Designing a minibinder against PTS sugar transporter subunit IIB

How can a small helical protein grip a surface that mixes oily side chains, bare backbone and positive charge? This site on a bacterial PTS sugar transporter subunit IIB has all three: nonpolar residues that favor burial, glycines that leave the main chain accessible, and arginines that need water or a polar partner. All structures and binding effects here are model predictions, and experiments might show something different.

Target sequence: MKILLICAVGMSTSLIVKKMQEIAPEGIQIKADASSNLNEIIDGYDVVLIGPQIRFRETQIREIAKDKNIAVGLIEPIWYGRLMVKEILEYALDLGKERG

Starting binder, 93 residues: SLRDLVDELERKGRYADYLADKNKSDKEIKKALREFRKVAGKVYKEIKKKSPDEAETLYNMYKIELPGMPSPKAAGYFALVIAGRAQYILDQL

Here is the predicted structure of the unmutated complex.
């Protein structure tokens, strides 16, 4: 399962991905991207997580993902701020199971 | 106390997030964000006394990233993220 975290810019995204990867089950790949090229960056992922600071792009991201069989979820601001990576990872894994 | 300040920051962050979530006016959200940033500055100063590196992380978020958000609504959503980070920092002290 390949998970993409889309958020604005900053070192906090790299930290979240690092901590998520440290606890992720074998075979789970997690990457972050802050690119504006949404059509290009989401290709090949099973799950896209939307960072709270870019929640305003949720509709655009869901539209792009609609025909690509990509599950999309919005990260709770408190999870992101408090670095609740276990909760974020479990949310992503559940989304990936439901897309099938 | 630092705890009281961080609790106040969370209350103001939740309020800004609420206004953004309910599509309140930019003016209302901006007013809430001004109050939020005043408390964030106080929290920053207190954290800096104990942990300069963690304080610098918080400073970047409320002083640089927050004003750089593309709209008051986006900033409103981010205020609660900042409050959450302040809680995380407090728990590590």
């Amino acid at each position: 399962m390949k998970i993409l975290l889309i958020c604005a810019v900053g070192m906090s995204t790299s930290l979240i991905v690092k901590k998520m990867q440290e606890i992720a089950p074998e075979g789970i790949q997690i990457k972050a991207d802050a690119s504006s090229n949404l059509n290009e960056i989401i290709d090949g992922y099973d799950v896209v997580l939307i960072g709270p600071q870019i929640r305003f792009r949720e509709t655009q991201i869901r539209e792009i993902a609609k025909d690509k069989n990509i599950a999309v979820g919005l990260i709770e601001p408190i999870w992101y701020g408090r670095l609740m990576v276990k909760e974020i990872l479990e949310y992503a894994l559940d989304l990936g199971k439901e897309r099938g | 106390s630092l705890r009281d300040l961080v609790d106040e920051l969370e209350r103001k962050g939740r309020y800004a997030d609420y206004l953004a979530d309910k599509n309140k006016s930019d003016k209302e959200i901006k007013k809430a964000l001004r109050e939020f940033r005043k408390v964030a500055g106080k929290v920053y100063k207190e954290i800096k006394k104990k942990s300069p590196d963690e304080a610098e992380t918080l400073y970047n978020m409320y002083k640089i990233e927050l004003p750089g958000m593309p709209s008051p609504k986006a900033a409103g959503y981010f205020a609660l993220v900042i409050a959450g980070r302040a809680q995380y920092i407090l728990d590590q002290l």

The binder starts with its fourth helix lying across the site, from the target's Gln53, Arg55 and Phe56 to its Arg82 and Leu83. Each mutant carries one swap made on the incumbent, the best design so far, and is compared with it.

1. What does D21P do to affinity for the target? Prediction: it leaves it about the same. Asp21, in the binder's first helix, forms a salt bridge with the target's Arg55. Proline makes no lasting contact, and the binder's Ala74 also leaves the target's Phe56. The salt bridge appears dispensable, perhaps because water competes well for both charges. The starting design remains the incumbent.

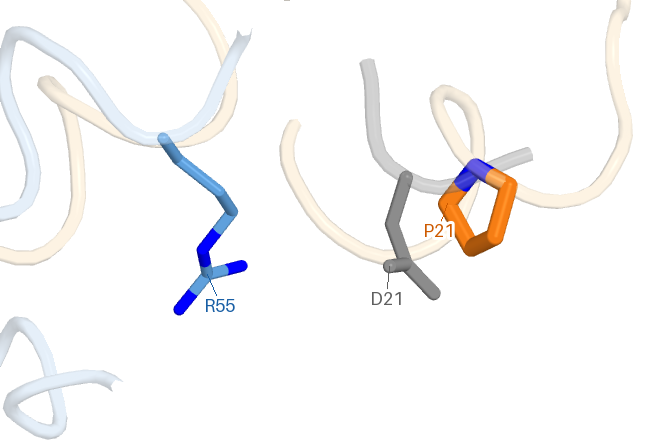
D21P beside the target's Arg55, with the old side chain in gray, the new one in orange and target residues in blue. Throughout, dashed lines are the polar contacts of just the one model drawn; a bond that most other predictions lack is treated as absent in the text.

2. True or false: the P70T mutant would outperform the incumbent in binding. Prediction: false, the two would roughly tie. Pro70, in a binder loop, rests against the target's Phe56, whereas threonine has no stable partner. The binder's Met61 and Glu65 gain the target's Ser12, and its Tyr77 gains Gln53, while its Ala74 and Leu80 lose Phe56 and Ile78. These changes may cancel, and the swap is not kept.

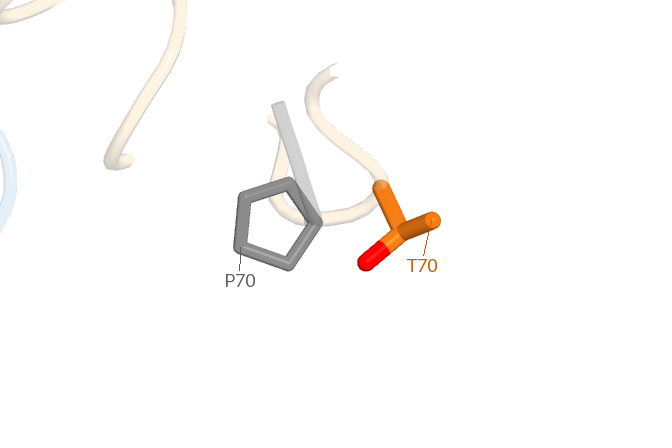
P70T, with the old binder laid onto the new pose and no target residue close enough to draw.

3. Does R85I tend to improve or spoil binding? Prediction: it spoils it badly. Arg85, in the binder's fourth helix, hydrogen-bonds to the backbone of the target's Tyr80 and Gly81 and lies against Leu83. With isoleucine, the complex cannot be modelled reliably. A short, branched hydrocarbon has no side-chain donors for backbone carbonyls, which probably contributes to the loss.

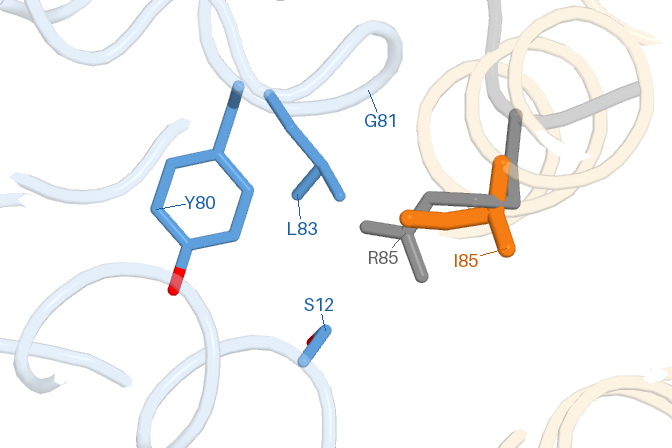
R85I with the target's Ser12, Tyr80, Gly81 and Leu83.

4. Should E10K be a priority when choosing binders to make? Prediction: no, binding falls. Glu10, in the binder's first helix, only grazes the target's Ile78, yet the lysine mutant has no dependable placement on the target. So light a contact does not explain the result. One possibility is that the new positive charge sits poorly near the target's Arg82.

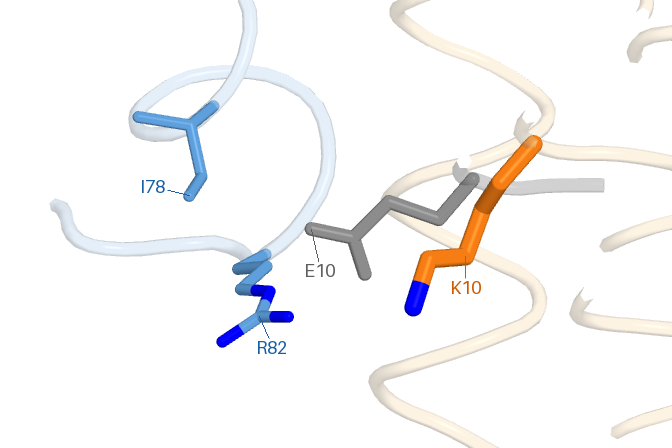
E10K with the target's Ile78 and Arg82.

5. Does Y77D leave binding better or worse than the incumbent's? Prediction: worse. Tyr77, in the binder's fourth helix, leans on the target's Arg55. Aspartate merely brushes Pro52, Arg55 and Pro77 of the target, and the binder's Ala74 and Leu80 lose Phe56 and Ile78. No salt bridge forms despite the neighboring arginine, suggesting that this position needs covering surface more than an opposite charge.

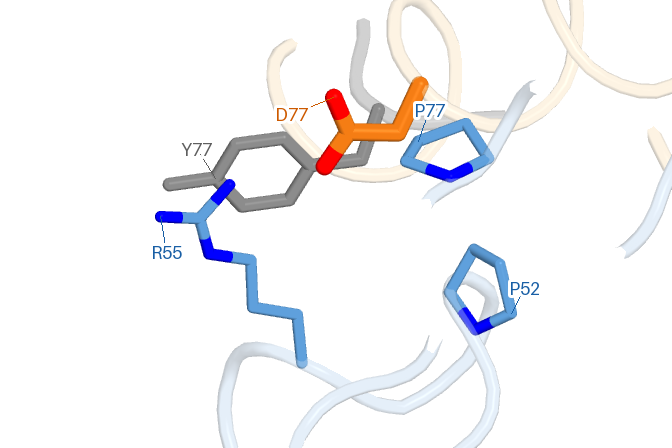
Y77D with the target's Pro52, Arg55 and Pro77.

6. What effect does Y77M have on affinity? Prediction: it raises it. Where tyrosine meets only the target's Arg55, methionine lies against Gln53, Arg55 and Phe56. The binder's Glu65 gains a hydrogen bond to the target's Ser12 backbone, while its Ala74 and Leu80 again lose their contacts. Those same side effects accompany the tie in mutant 2, so the likelier benefit is a flexible, nonpolar chain fitting this patch better than a rigid ring. Y77M becomes the incumbent.

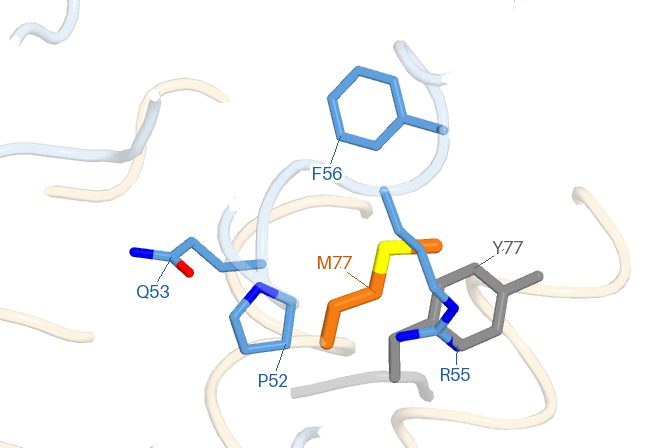
Y77M with the target's Pro52, Gln53, Arg55 and Phe56.

7. True or false: E65D would bind more tightly than the incumbent. Prediction: false, it would underperform. Glu65, in the binder's third helix, touches the target's Gly10 and Ser12 and hydrogen-bonds to both the backbone and side chain of Ser12. Aspartate sustains none of this. The binder's Met77 also loses Gln53, though its Ala74 and Leu80 recover their contacts. With the same charge and one methylene fewer, aspartate probably just falls short.

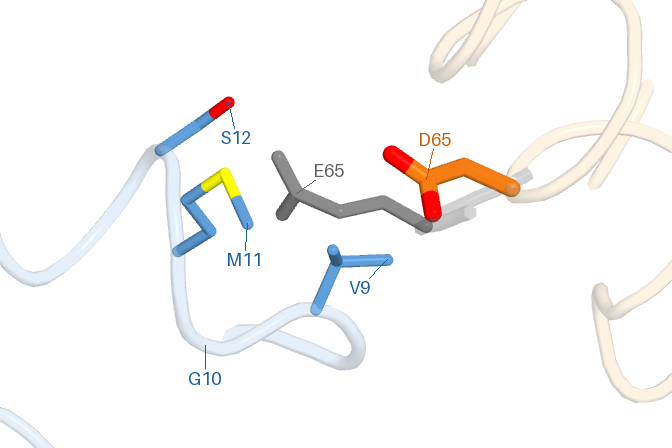
E65D with the target's Val9, Gly10, Met11 and Ser12.

8. Is V81P likely to help or harm binding? Prediction: it helps. In the incumbent, Val81 of the fourth helix sits against the target's Pro52 and Tyr80; proline keeps both and adds Pro77. The binder's Phe78 gains Tyr80 and its Glu65 bonds to the Met11 backbone, although its Arg85 loses the bond to Tyr80. Proline often strains a helix, but here its compact ring seems to nest well among the target's rings. V81P joins Y77M in the incumbent.

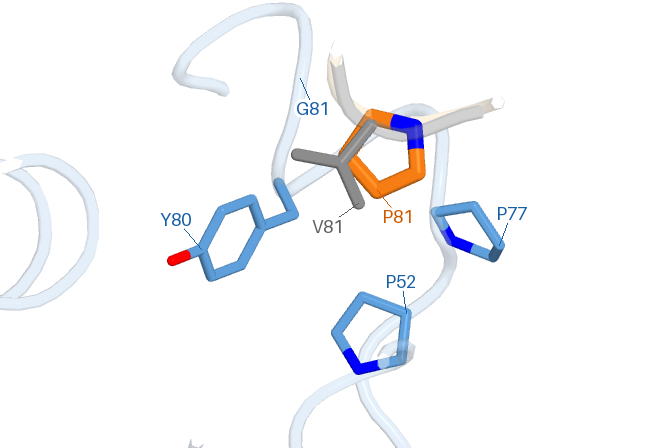
V81P with the target's Pro52, Pro77, Tyr80 and Gly81.

9. Does P81K deserve priority for synthesis? Prediction: no, binding falls sharply. The binder's Pro81 nestles among the target's Pro52, Pro77 and Tyr80, and with lysine there no trustworthy arrangement of the complex emerges. This spot accepts valine and proline, both small and nonpolar, so a long charged chain probably crowds it or buries a charge without a partner.

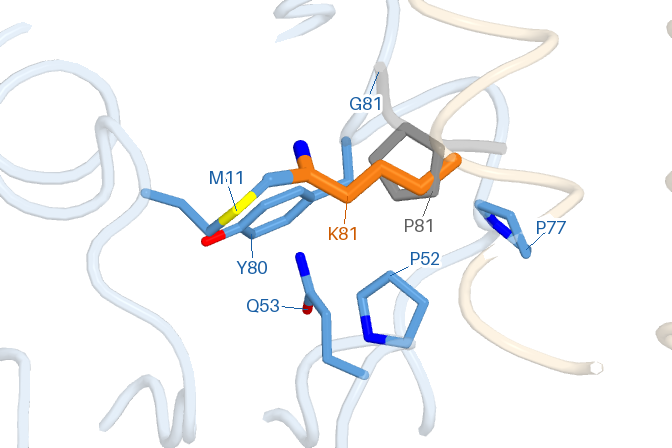
P81K with the target's Met11, Pro52, Gln53, Pro77, Tyr80 and Gly81.

10. Is binding better or worse with N60K? Prediction: worse. Asn60, in the binder's third helix, lies against the target's Met11. Lysine holds no regular contact, and the binder's Glu65 picks up a contact with Met11 instead. A small neutral side chain may suit this methionine better than a long, charged one that favors water.

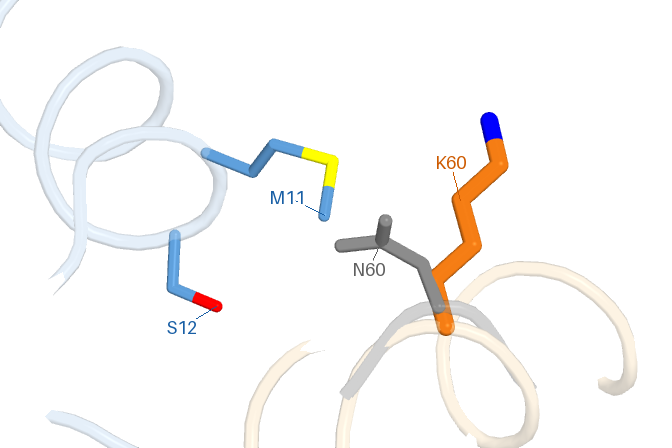
N60K with the target's Met11 and Ser12.

11. How does R85S change affinity? Prediction: it reduces it greatly. In this incumbent, the binder's Arg85 hydrogen-bonds to the target's Gly81 backbone and touches Leu83. The serine mutant cannot be placed on the target with any certainty. Serine is polar where isoleucine is not, yet both fare very poorly, which suggests that a hydrogen-bonding group is of little use here without reach.

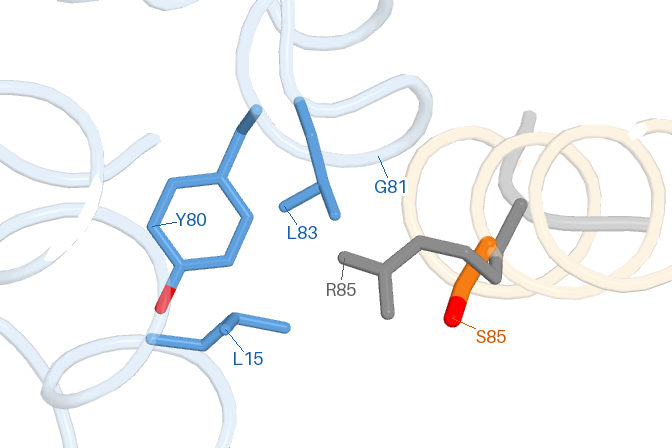
R85S with the target's Leu15, Tyr80, Gly81 and Leu83.

12. True or false: M77S would beat the incumbent at binding. Prediction: false, it would do worse. The binder's Met77 spans the target's Gln53, Arg55 and Phe56, while serine touches only Gln53. The binder's Arg85 regains its bond to the Tyr80 backbone, but that does not make up the difference. As with aspartate, a small polar residue seems to leave this patch poorly covered.

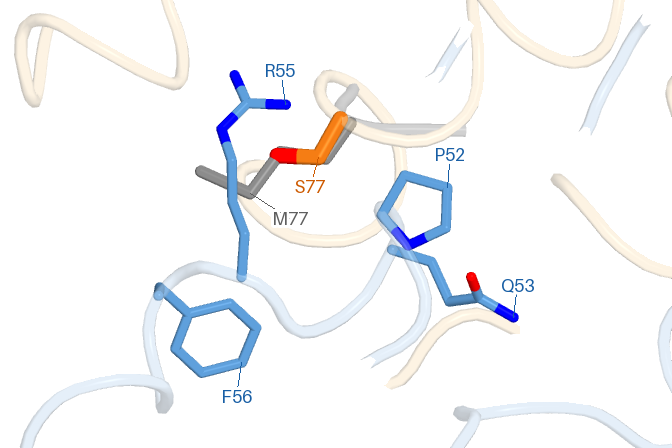
M77S with the target's Pro52, Gln53, Arg55 and Phe56.

13. Does G84Y tend to strengthen or weaken binding? Prediction: it strengthens it greatly. Gly84, in the binder's fourth helix, has only glancing contact with the target's Gly81 and Arg82. Tyrosine lays its ring against Pro77, Ile78 and Gly81. The binder's Arg85 loses a main-chain hydrogen bond with Gly81 but settles against that residue. The ring probably fills empty space over a nonpolar surface, and replacing glycine may also steady the helix. G84Y is carried forward with Y77M and V81P.

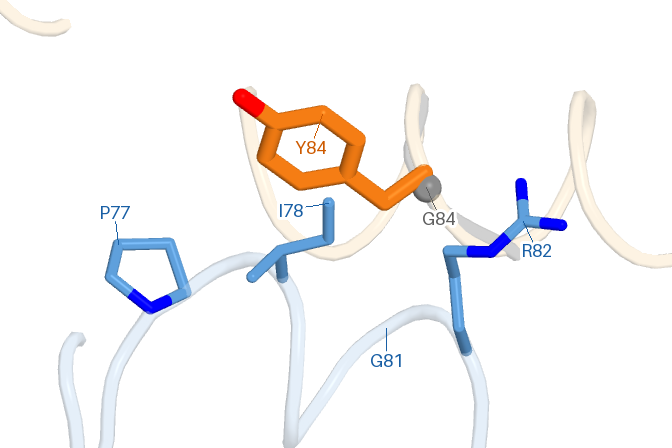
G84Y with the target's Pro77, Ile78, Gly81 and Arg82.

14. Should Y88E move up the list of binders to make? Prediction: there is no particular reason, as binding is about unchanged. Tyr88, further along the binder's fourth helix, covers the target's Arg82 and Leu83. Glutamate gives up Leu83 but stays against Arg82 and forms a salt bridge with it. The charge pair apparently offsets the lost nonpolar contact, and the incumbent keeps tyrosine.

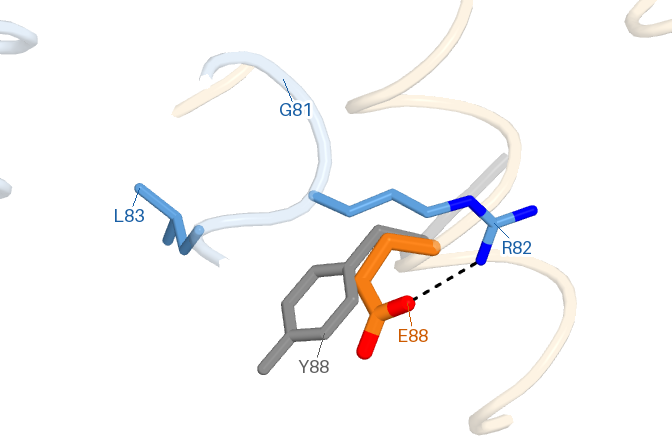
Y88E with the target's Gly81, Arg82 and Leu83.

15. Does R85K bind better or worse than the incumbent? Prediction: much worse. The binder's Arg85 now bonds to the backbone of the target's Tyr80 and Gly81 and rests on Gly81 and Leu83. Lysine retains only the Gly81 interactions, and the binder's Tyr88 loses Leu83 too. Positive charge is evidently not enough. Taken with isoleucine and serine, this points to a need for arginine's length and its flat guanidinium group, with several hydrogen-bond donors.

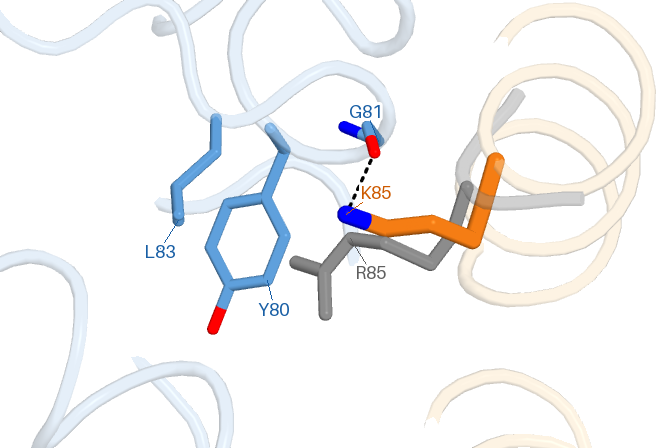
R85K with the target's Tyr80, Gly81 and Leu83.

16. What does P70E do to affinity? Prediction: it makes little difference. In this incumbent, the binder's loop residue Pro70 just skims the target's Ala8. Glutamate forms a salt bridge with the target's Arg57, but the pairing may scarcely repay the water that each charge gives up. Like threonine before it, glutamate is tolerated and not adopted.

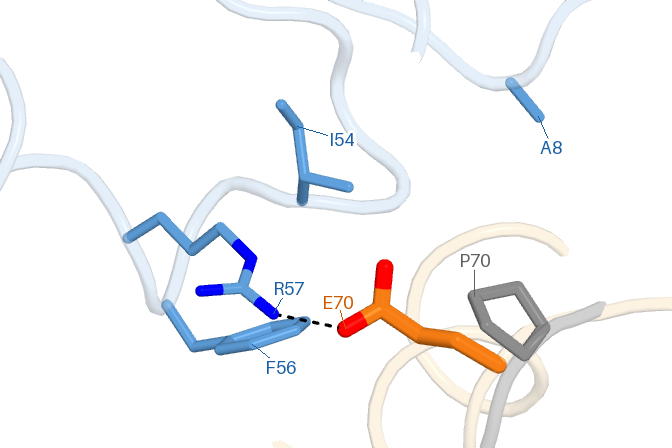
P70E with the target's Ala8, Ile54, Phe56 and Arg57.

17. True or false: M77L would outdo the incumbent in binding. Prediction: false, they would be about level. Leucine touches only the target's Gln53, whereas the binder's Met77 also reaches Arg55 and Phe56. Serine keeps the same contact and fares worse, so contacts alone do not explain the tie. Leucine's nonpolar bulk may be what counts, or Tyr84, added to the binder since then, may cushion the loss. Methionine stays.

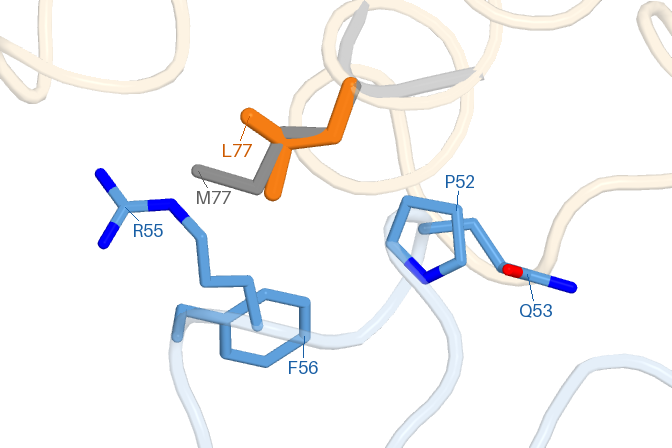
M77L with the target's Pro52, Gln53, Arg55 and Phe56.

18. Does D91Y improve or spoil binding? Prediction: it seems to do neither. Asp91, near the end of the binder's fourth helix, forms a salt bridge with the target's Arg82. Tyrosine finds no persistent contact in its place. The bridge appears to contribute little, and the ring has no evident surface to cover. The incumbent stands.

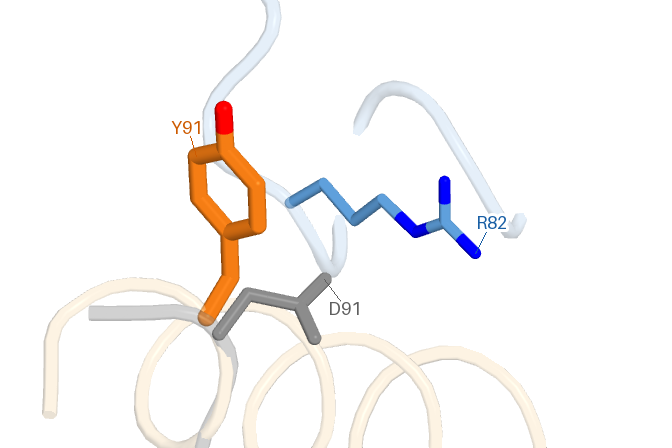
D91Y with the target's Arg82.

19. Is D91N worth prioritizing? Prediction: not especially, since binding stays about the same. Asparagine keeps the shape of the binder's Asp91 but removes its charge, and the link to the target's Arg82 disappears. This cleaner test supports the inference that the salt bridge is optional. Aspartate is retained.

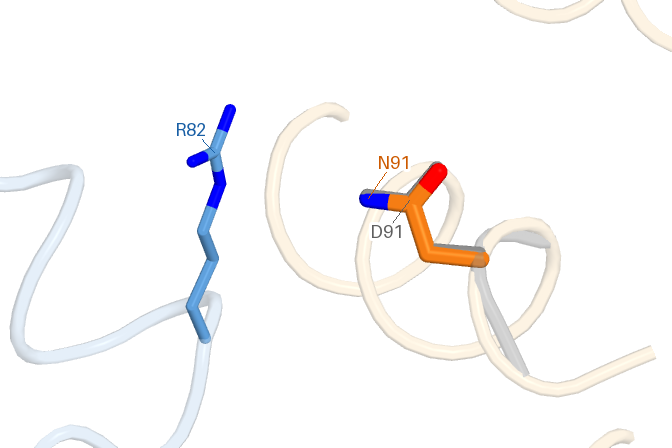
D91N with the target's Arg82.

The best design overall carries Y77M, V81P and G84Y. It is predicted to bind far better than the starting binder, and its interface is modelled with confidence.

Final sequence: SLRDLVDELERKGRYADYLADKNKSDKEIKKALREFRKVAGKVYKEIKKKSPDEAETLYNMYKIELPGMPSPKAAGMFALPIAYRAQYILDQL

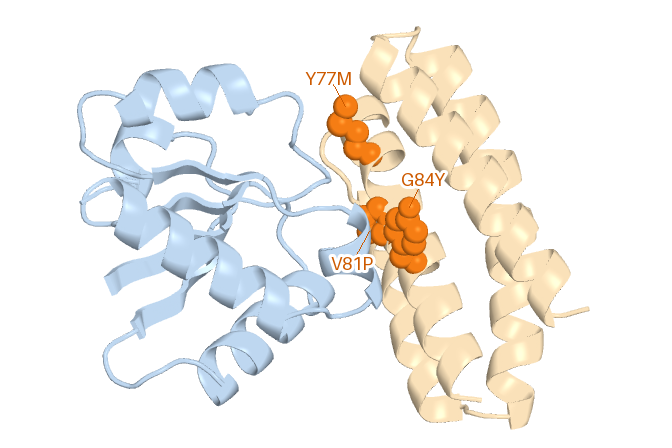
The whole final complex, with the target in pale blue, the binder in pale orange and the side chains that differ from the start as orange spheres.

What, then, does this target want? The predictions favor a binder whose fourth helix carries the interface through positions 77, 81, 84 and 85. Position 77 suits a medium-sized nonpolar chain, methionine or leucine, beside the target's Gln53. Position 81 suits a compact nonpolar residue, with proline preferred to valine, among the target's Pro52, Pro77 and Tyr80. Position 84 benefits from a tyrosine ring over the target's Pro77, Ile78 and Gly81. Position 85 calls for arginine against the target's Tyr80 and Gly81 backbone, and no replacement tried comes close. In the third helix, the predictions favor Glu65, long enough to bond with the target's Met11 and Ser12, and Asn60 beside Met11.

They argue against small polar residues at binder position 77, a shortened acid at 65, lysine at 10, 60, 81 or 85, and isoleucine or serine at 85. Salt bridges from positions 21, 70, 88 and 91 to the target's arginines can each be gained or lost with little predicted effect, so a close nonpolar fit and well-placed hydrogen bonds to the target's backbone deserve attention first.